# Side-chain replacements in a minibinder against a Bacillaceae nucleotidyltransferase domain

A binder at this site must cover exposed hydrophobic side chains on β-strands while accommodating the aspartates and histidines beside them. The target is a nucleotidyltransferase domain-containing protein from Bacillaceae, and the binder is a helical protein of 67 residues. All structures and outcomes here are computed predictions, and no binding has been measured.

Target sequence: MVLEEALEAIVSSLKKDIRSQAIFLKGSMGRGEQDEHSDIDLYCLVNEEDEEEFLQSRLYHLESYNKLLFHDSIFIVAPQILAVYENLVHVDLFTVTEHTYIEKDFLKVLYDPNYKMEKYKQTQNLELSDQEFQDAADDVAWFLF

Starting binder sequence: NKDYDQYRGVIDRMLGVLLEELKKSKDPERRKLIIRLMSKSMLKLELYREAVEIDPEGAPYFYASLN

The predicted pose of the binder on its target:
């Protein structure tokens, strides 16, 4: 409920940004395993030529939901902004391009008007082995995507 | 590694903000939410004992299953 309200507001703002090519979830919300205390791990696909300008709008999109208590930027594989709202909702927003490595685990597509995420949807369930699933559950694997 | 250290630095700063918020908060429900988020953040830093100590109800999902 609170998480769904936050997700809806942020996604609505991202959809209005013409640079947003696709929007998807990973983590517990992407797998349908969320509880009221889960993080929102949200991804926005943009074209490479739009990335720098889009990054300047991330905070605007996050602030469309509520006031922030904390935010900070991280870059490991892809630009990430971590946000905690005054109501303690926790969002990680990742900006990715077609050349960003996205680990093949479960993801939930929220917005894909030009079918750019189709290849990920088609391969999602067929490529995890029991061993790879065990390794992907490792906190380190989650940390790195 | 450098990437992990960057992530730890951001989480450490987030924990600092949450601790200050906890000190200011009198509402039991709000305090509970802050503590749960702090506990989850501690688990991400591999501070398992600390996470369970502050939130014995909220930390059971992963920590209790480790051993």
């Amino acid at each position: 409920m609170v998480l769904e309200e936050a997700l809806e507001a942020i996604v609505s703002s991202l959809k209005k940004d013409i640079r947003s090519q696709a929007i998807f979830l990973k983590g517990s919300m992407g797998r349908g395993e969320q509880d009221e205390h889960s993080d929102i791990d949200l991804y926005c696909l943009v074209n490479e030529e739009d990335e720098e300008e889009f990054l300047q709008s991330r905070l605007y999109h996050l602030e469309s939901y509520n006031k922030l208590l904390f935010h900070d930027s991280i870059f490991i594989v892809a630009p990430q902004i971590l946000a905690v709202y005054e109501n303690l909702v926790h969002v990680d927003l990742f900006t990715v391009t077609e050349h960003t490595y996205i680990e093949k685990d479960f993801l939930k597509v929220l917005y894909d008007p030009n079918y750019k995420m189709e290849k990920y949807k088609q391969t999602q369930n067929l490529e995890l082995s029991d061993q790879e699933f065990q390794d992907a559950a490792d906190d380190v694997a989650w940390f790195l995507f | 590694n450098k990437d992990y250290d960057q992530y730890r630095g951001v989480i450490d700063r987030m924990l600092g903000v949450l601790l200050e918020e906890l000190k200011k908060s009198k509402d039991p429900e709000r305090r509970k939410l802050i503590i749960r988020l702090m506990s989850k953040s501690m688990l991400k830093l591999e501070l398992y004992r600390e996470a369970v100590e502050i939130d014995p109800e909220g930390a059971p999902y992963f920590y209790a299953s480790l051993n």

Binder helix 1 initially lies along target L69, F70, D72, I74 and I76, while helix 2 meets target H37, D39, V84, L88 and H90. Each trial makes replacements in the template, the best binder so far, and is compared with it.

## Trial 1: V10->Y/E21->M/L43->E

In helix 1, V10 rests on target F70, D72 and I74, and E21 on target L69; L43 in helix 2 has no persistent contact. When introduced into this binder, the replacements are predicted to impair binding greatly.

Y10 adds target L82 and a hydrogen bond to target H90, M21 adds target L88, and E43 stays free. However, the binder shifts and its M14 loses target L82, suggesting that the new contacts come at the expense of the existing fit.

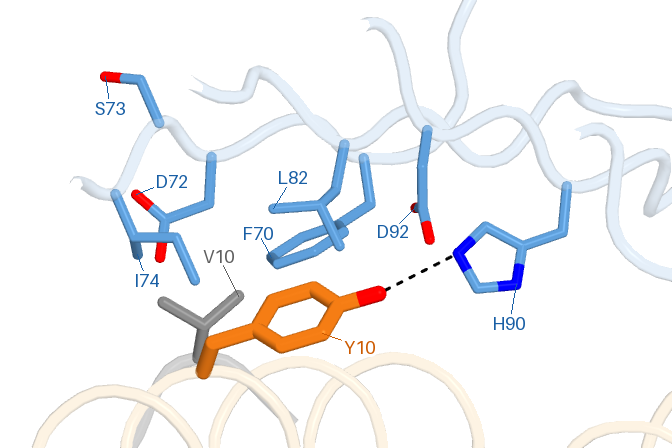
V10->Y, with the old side chain gray, the new one orange, and target residues including F70, L82 and H90 blue. Dashes in these pictures mark polar contacts in a single prediction; the text goes by what most predictions agree on, which may be fewer bonds.

## Trial 2: R36->S/K40->R

In helix 2, R36 touches and hydrogen-bonds to target H37, while K40 bonds to that residue's backbone and forms a salt bridge with target D39. The pair likely makes a tighter binder, according to the prediction, and is carried forward.

Both new residues preserve these interactions, and R40 also lies against target H37. Its broad guanidinium group may suit the adjacent histidine and carboxylate, although the contribution of S36 cannot be separated.

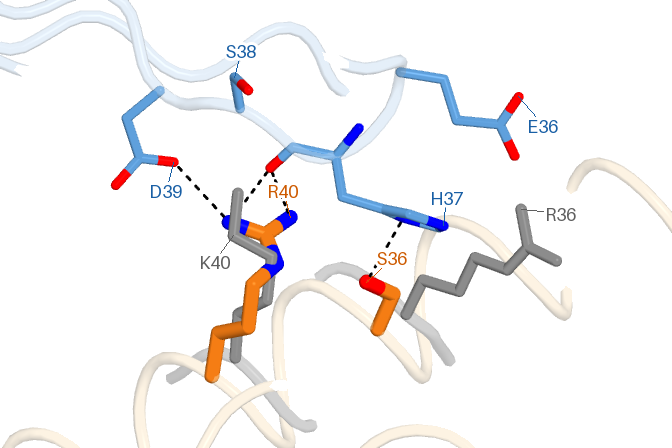
R36->S/K40->R beside target E36, H37, S38 and D39.

## Trial 3: V10->F/I11->V/L37->Q

Binder V10 sits on target F70, D72 and I74, I11 grazes target L82, and L37 in helix 2 covers target V84 and H90. The variant's predicted affinity seems about the same as that of the template, which is retained.

F10 leaves target F70 but gains S73, Q80 and L82, while V11 has no lasting contact. Q37 hydrogen-bonds to target H90 and the L88 backbone. These gains may balance losses elsewhere, including binder M14's contact with target V84.

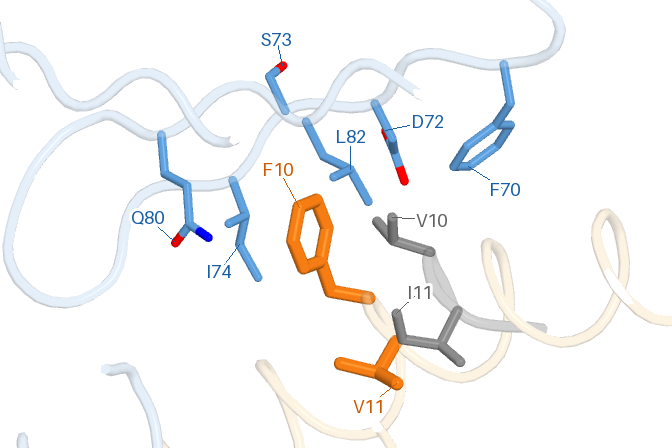
V10->F/I11->V near target F70, I74, Q80 and L82.

## Trial 4: I11->L/L37->I

Binder I11 lies just within reach of target L82, and L37 rests on target V84 and H90. Introducing their isomers impairs predicted binding.

L11 remains marginal, whereas I37 trades both partners for target L88, and binder R40 loses its salt bridge to target D39. Branching nearer the backbone at position 37 may seat helix 2 less well, though that change is not isolated.

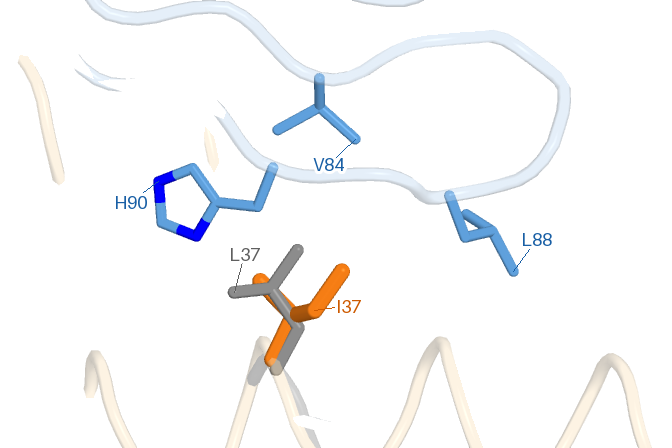
L37->I near target V84, L88 and H90, with the old binder overlaid on the new pose.

## Trial 5: D3->P/R13->L/I34->L

In helix 1, D3 touches target I76, and R13 lies on target F70 while pairing with target D72. I34 in helix 2 meets target L88. These replacements are expected to make a looser binder than the template.

All three positions keep their packing partners, but L13 cannot form the salt bridge. That loss may contribute, as may proline's backbone constraints or the altered shape at position 34.

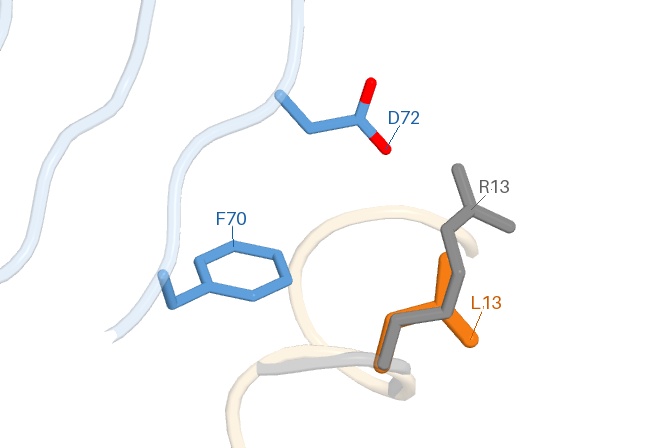
R13->L beside target F70 and D72.

## Trial 6: L18->F/L37->P

L18 in helix 1 skims target L69, V84 and L88, while L37 sits against target V84 and H90. The variant's computed affinity appears far lower than the template's.

F18 settles on target V84, but P37 only brushes target H90, and binder S36 and R40 no longer lie against target H37. Proline lacks the amide hydrogen needed within a helix and probably distorts this stretch.

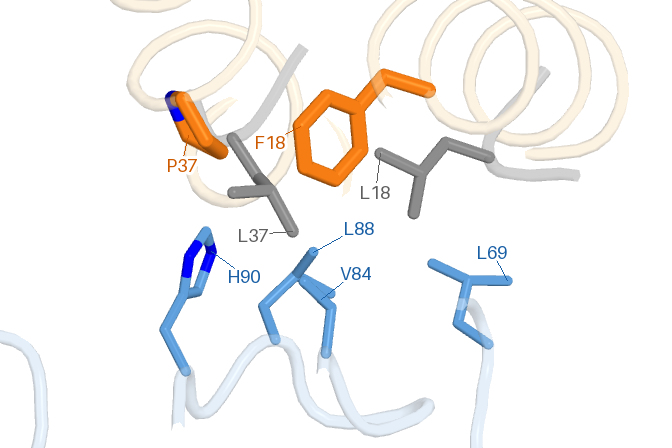
L18->F/L37->P near target L69, V84, L88 and H90.

## Trial 7: R13->Y/S36->Q

Binder R13 contacts target F70 and pairs with target D72, while S36 hydrogen-bonds to target H37. In this template, the replacements severely impair modelled binding.

Y13 keeps only target F70, and Q36 preserves the histidine contacts. Binder R40 also loses its salt bridge to target D39, and M14 loses target L82. Disruption across both helices may explain the size of the decline.

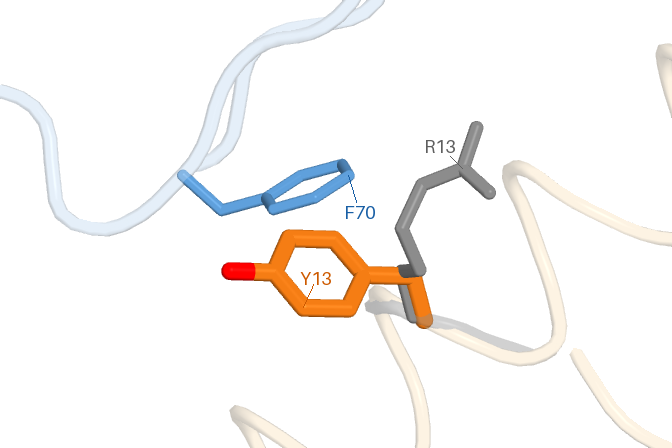
R13->Y beside target F70, with the old binder overlaid on the new pose.

## Trial 8: P28->S/N67->H

Neither P28 in helix 2 nor N67 at the binder's C terminus contacts the target consistently. The pair is predicted to make the binder neither appreciably tighter nor looser, and the template stands.

S28 and H67 also stay unengaged, which probably explains the lack of effect.

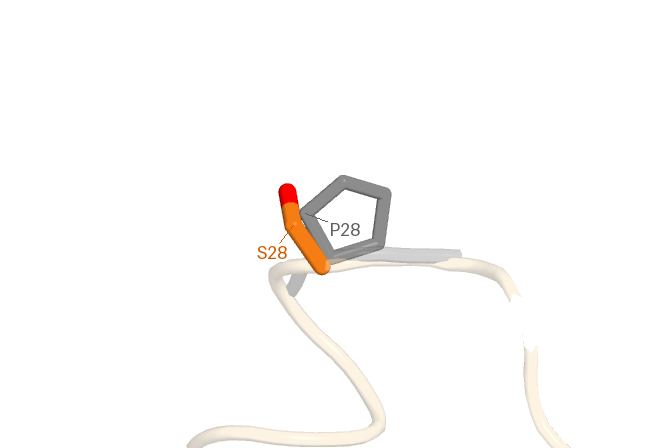
P28->S, with no target residue near enough to be drawn.

## Trial 9: K26->S/L33->Q

K26 occupies a binder loop without a regular partner, while L33 in helix 2 leans on target L88. Predicted affinity is seemingly unchanged, so the template is kept.

S26 remains free and Q33 only grazes target L88. Binder M14 loses target L82, and S36 its packing against target H37. This tolerance suggests that position 33 is peripheral.

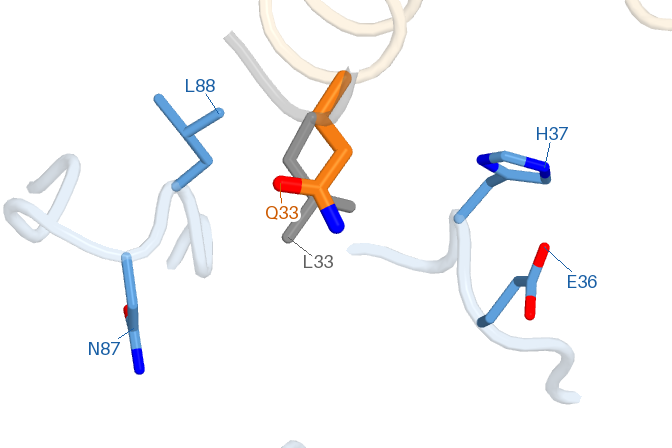
L33->Q near target H37, N87 and L88.

## Trial 10: L18->F/E21->A/K44->Y

Binder L18 lightly touches target L69, V84 and L88, E21 rests on target L69, and K44 in helix 2 pairs with target D39. Together, the replacements have little effect on predicted binding and are not adopted.

F18 engages target V84, whereas A21 and Y44 lack partners. The binder shifts, drawing M14 and L37 off target V84 but bringing Y48 onto target I76 and Y61 onto target Y101. Gains and losses plausibly cancel.

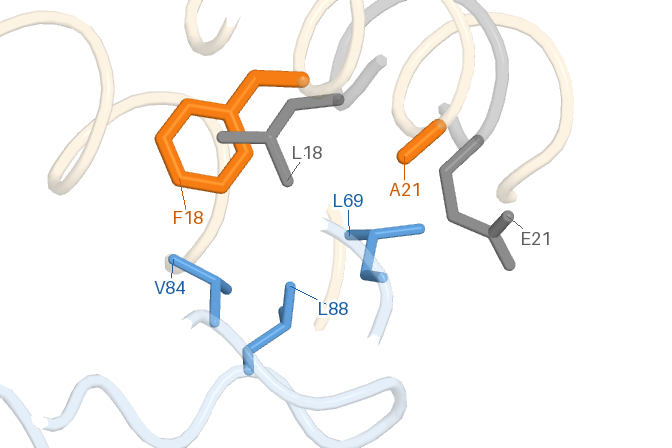
L18->F/E21->A beside target L69, V84 and L88.

## Trial 11: M14->I/R30->H/F62->T

M14 in helix 1 spans target F70, L82 and V84. R30 in helix 2 touches target L88 and bonds to the target E86 backbone, and F62 in helix 3 meets target H37. The set likely yields a looser binder, as modelled.

I14 misses target L82, H30 loses the hydrogen bond, and T62 disengages. The binder moves, and its Q6 releases target I74 and F75. The shorter side chains may all lack the necessary reach.

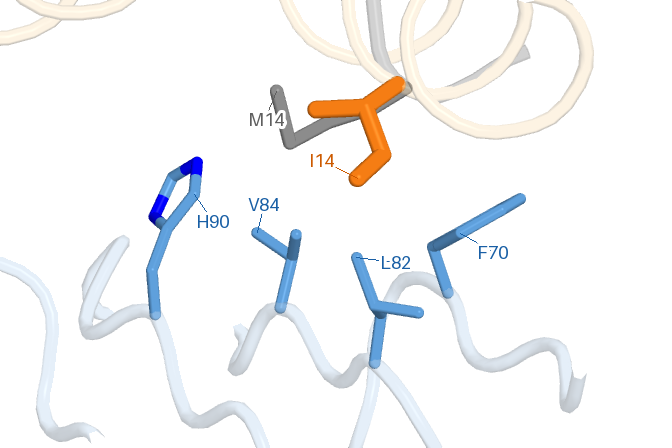
M14->I near target F70, L82 and V84, with the old binder overlaid on the new pose.

## Trial 12: V10->E/R13->K/R30->F

Binder V10 contacts target F70, D72 and I74, R13 pairs with that aspartate, and R30 bonds to the target E86 backbone. Compared with the template, the variant has much lower predicted affinity.

K13 preserves the salt bridge, but E10 places a negative charge beside target D72, making repulsion a likely contributor. F30 lies on target N87 and L88 without the backbone bond, and binder Q6 loses its bond to target F75.

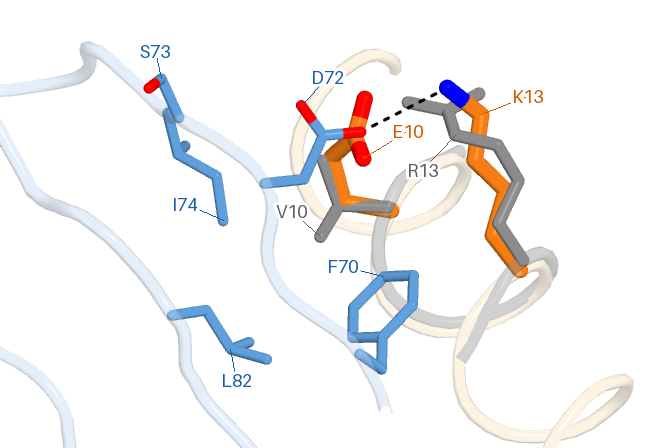
V10->E/R13->K beside target F70, D72 and I74.

## Trial 13: V10->L/R13->M/R40->K

Binder V10 and R13 both meet target F70 and D72, while R40 engages target H37 and D39. When introduced together, the replacements are predicted to weaken binding.

L10 exchanges target F70 for L82, M13 forfeits the salt bridge, and K40 keeps its polar bonds but no longer lies against target H37. Binder Q6 again loses its backbone bond. Several modest losses may accumulate.

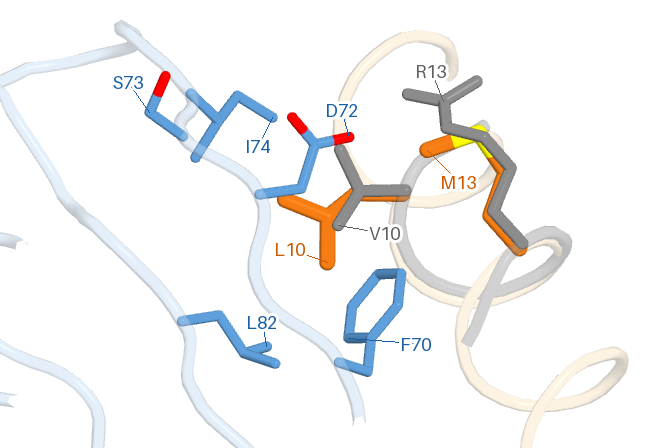
V10->L/R13->M near target F70, D72, I74 and L82.

## Trial 14: S41->Q/L43->R/P60->K

S41 and L43 in helix 2 and P60 in helix 3 all lack stable target contacts. The replacements are expected to make a tighter binder, and this variant becomes the template.

Q41 brushes target D39 and H90, R43 stays free, and K60 rests on target V77. The binder repositions, placing Y48 and Y63 on target I76 and Y61 on target Y101, while K44 gives up its salt bridge to target D39. Broader packing against the target's loops probably outweighs that loss, but no single replacement can be credited.

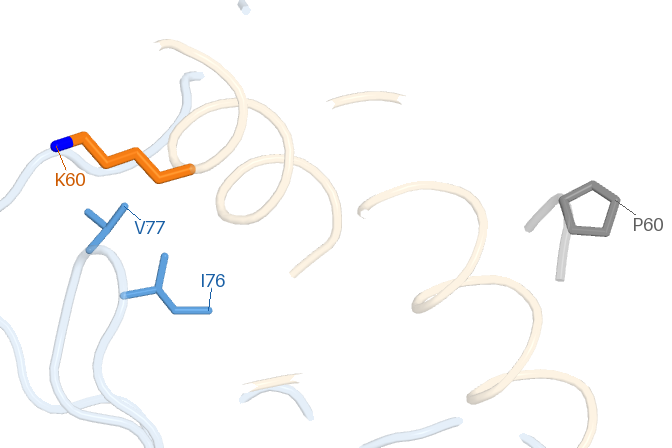
P60->K beside target I76 and V77, with the old binder overlaid on the new pose.

## Trial 15: Y7->F/Y48->F

Y7 in helix 1 covers target I74 and I76, and Y48 in helix 2 also meets target I76. Computed affinity appears about the same, and the template is unchanged.

F7 retains only target I74, while F48 keeps target I76. Neither hydroxyl seems essential against these nonpolar partners.

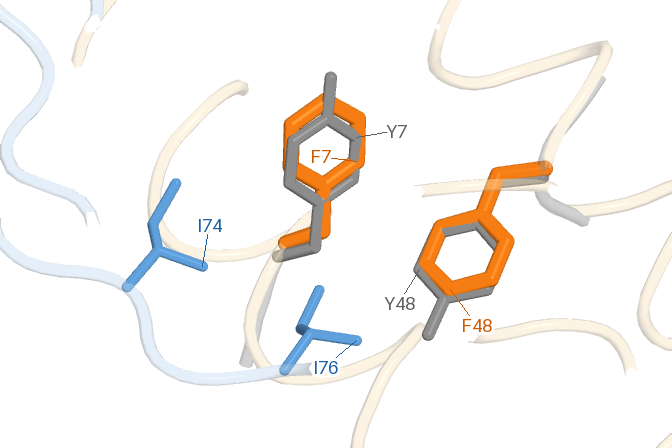
Y7->F/Y48->F beside target I74 and I76.

## Trial 16: V10->N/L33->N/Y63->M

Binder V10 lies on target F70, D72 and I74, and L33 on target H37 and L88. Y63 in helix 3 touches target I76 and hydrogen-bonds to target Q80. Introducing this set impairs predicted binding.

N10 bonds to target D72 and reaches L82 but leaves F70. N33 makes only glancing contacts, M63 disengages, and binder S36 releases target H37. New polar interactions apparently fail to repay the lost packing.

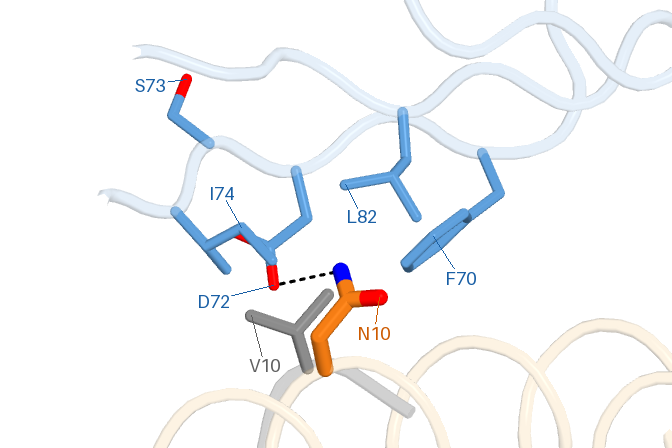
V10->N near target F70, D72, I74 and L82.

## Trial 17: D3->N/I11->L/R13->S

Binder D3 touches target I76, I11 skims target L82, and R13 engages target F70 and D72. The variant is predicted to be neither tighter nor looser and is not carried forward.

The packing partners persist, but S13 lacks the salt bridge, which therefore seems dispensable in this template. New hydrogen bonds from binder Q41 to target D39 and H90 may compensate.

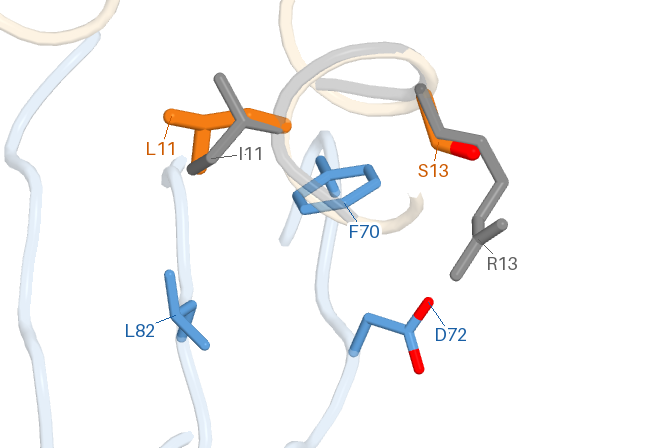
I11->L/R13->S near target F70, D72 and L82.

## Trial 18: S36->L/R40->K/Y61->W

Binder S36 and R40 hydrogen-bond to target H37, R40 also pairs with target D39, and Y61 in helix 3 rests on target Y101. Modelled affinity seems about equal to that of the template, which remains in place.

L36 touches target H37 without a hydrogen bond, K40 keeps its polar interactions, and W61 adds target V77. The larger ring may offset the departure of binder A64 and S65 from target Y101 and E103.

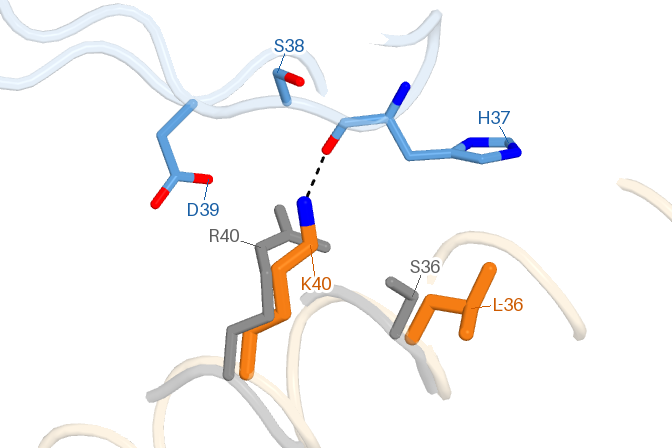
S36->L/R40->K beside target H37, S38 and D39.

## Final design: R36->S/K40->R/S41->Q/L43->R/P60->K

The best design combines the replacements of trials 2 and 14. It is predicted to bind far better than the starting design, with a confidently modelled interface.

Final binder sequence: NKDYDQYRGVIDRMLGVLLEELKKSKDPERRKLIISLMSRQMRKLELYREAVEIDPEGAKYFYASLN

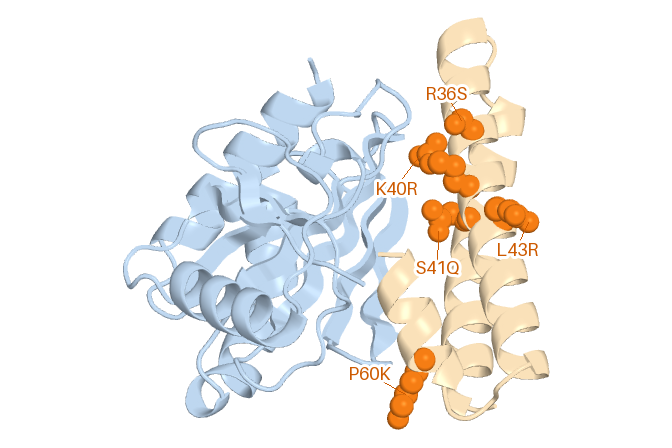
The final complex, with the target pale blue, the binder pale orange, and side chains that differ from the start as orange spheres.

Because replacements come in groups, preferences at single positions are inferences. On helix 1, the predictions favor nonpolar V10 and long, flexible M14 over target F70, I74, L82 and V84, with Q6 bonding to the target F75 backbone. Phenylalanine is tolerated at position 10, whereas variants carrying tyrosine, glutamate, leucine or asparagine fare worse. R13 complements target D72; serine is tolerated there in the final template, while large uncharged residues appear only in poorer variants.

On helix 2, the predictions favor leucine or hydrogen-bonding glutamine at position 37 near target H90, and a positive residue at 40 for target H37 and D39, with S36 and R40 a favored pair. They also favor the arrangement obtained with Q41, R43 and K60, in which aromatic residues at binder positions 48, 61 and 63 cover target I76 and Y101. They disfavor proline at 37, an acidic side chain at 10 beside target D72, and combinations that shorten M14 or remove the ring of Y63.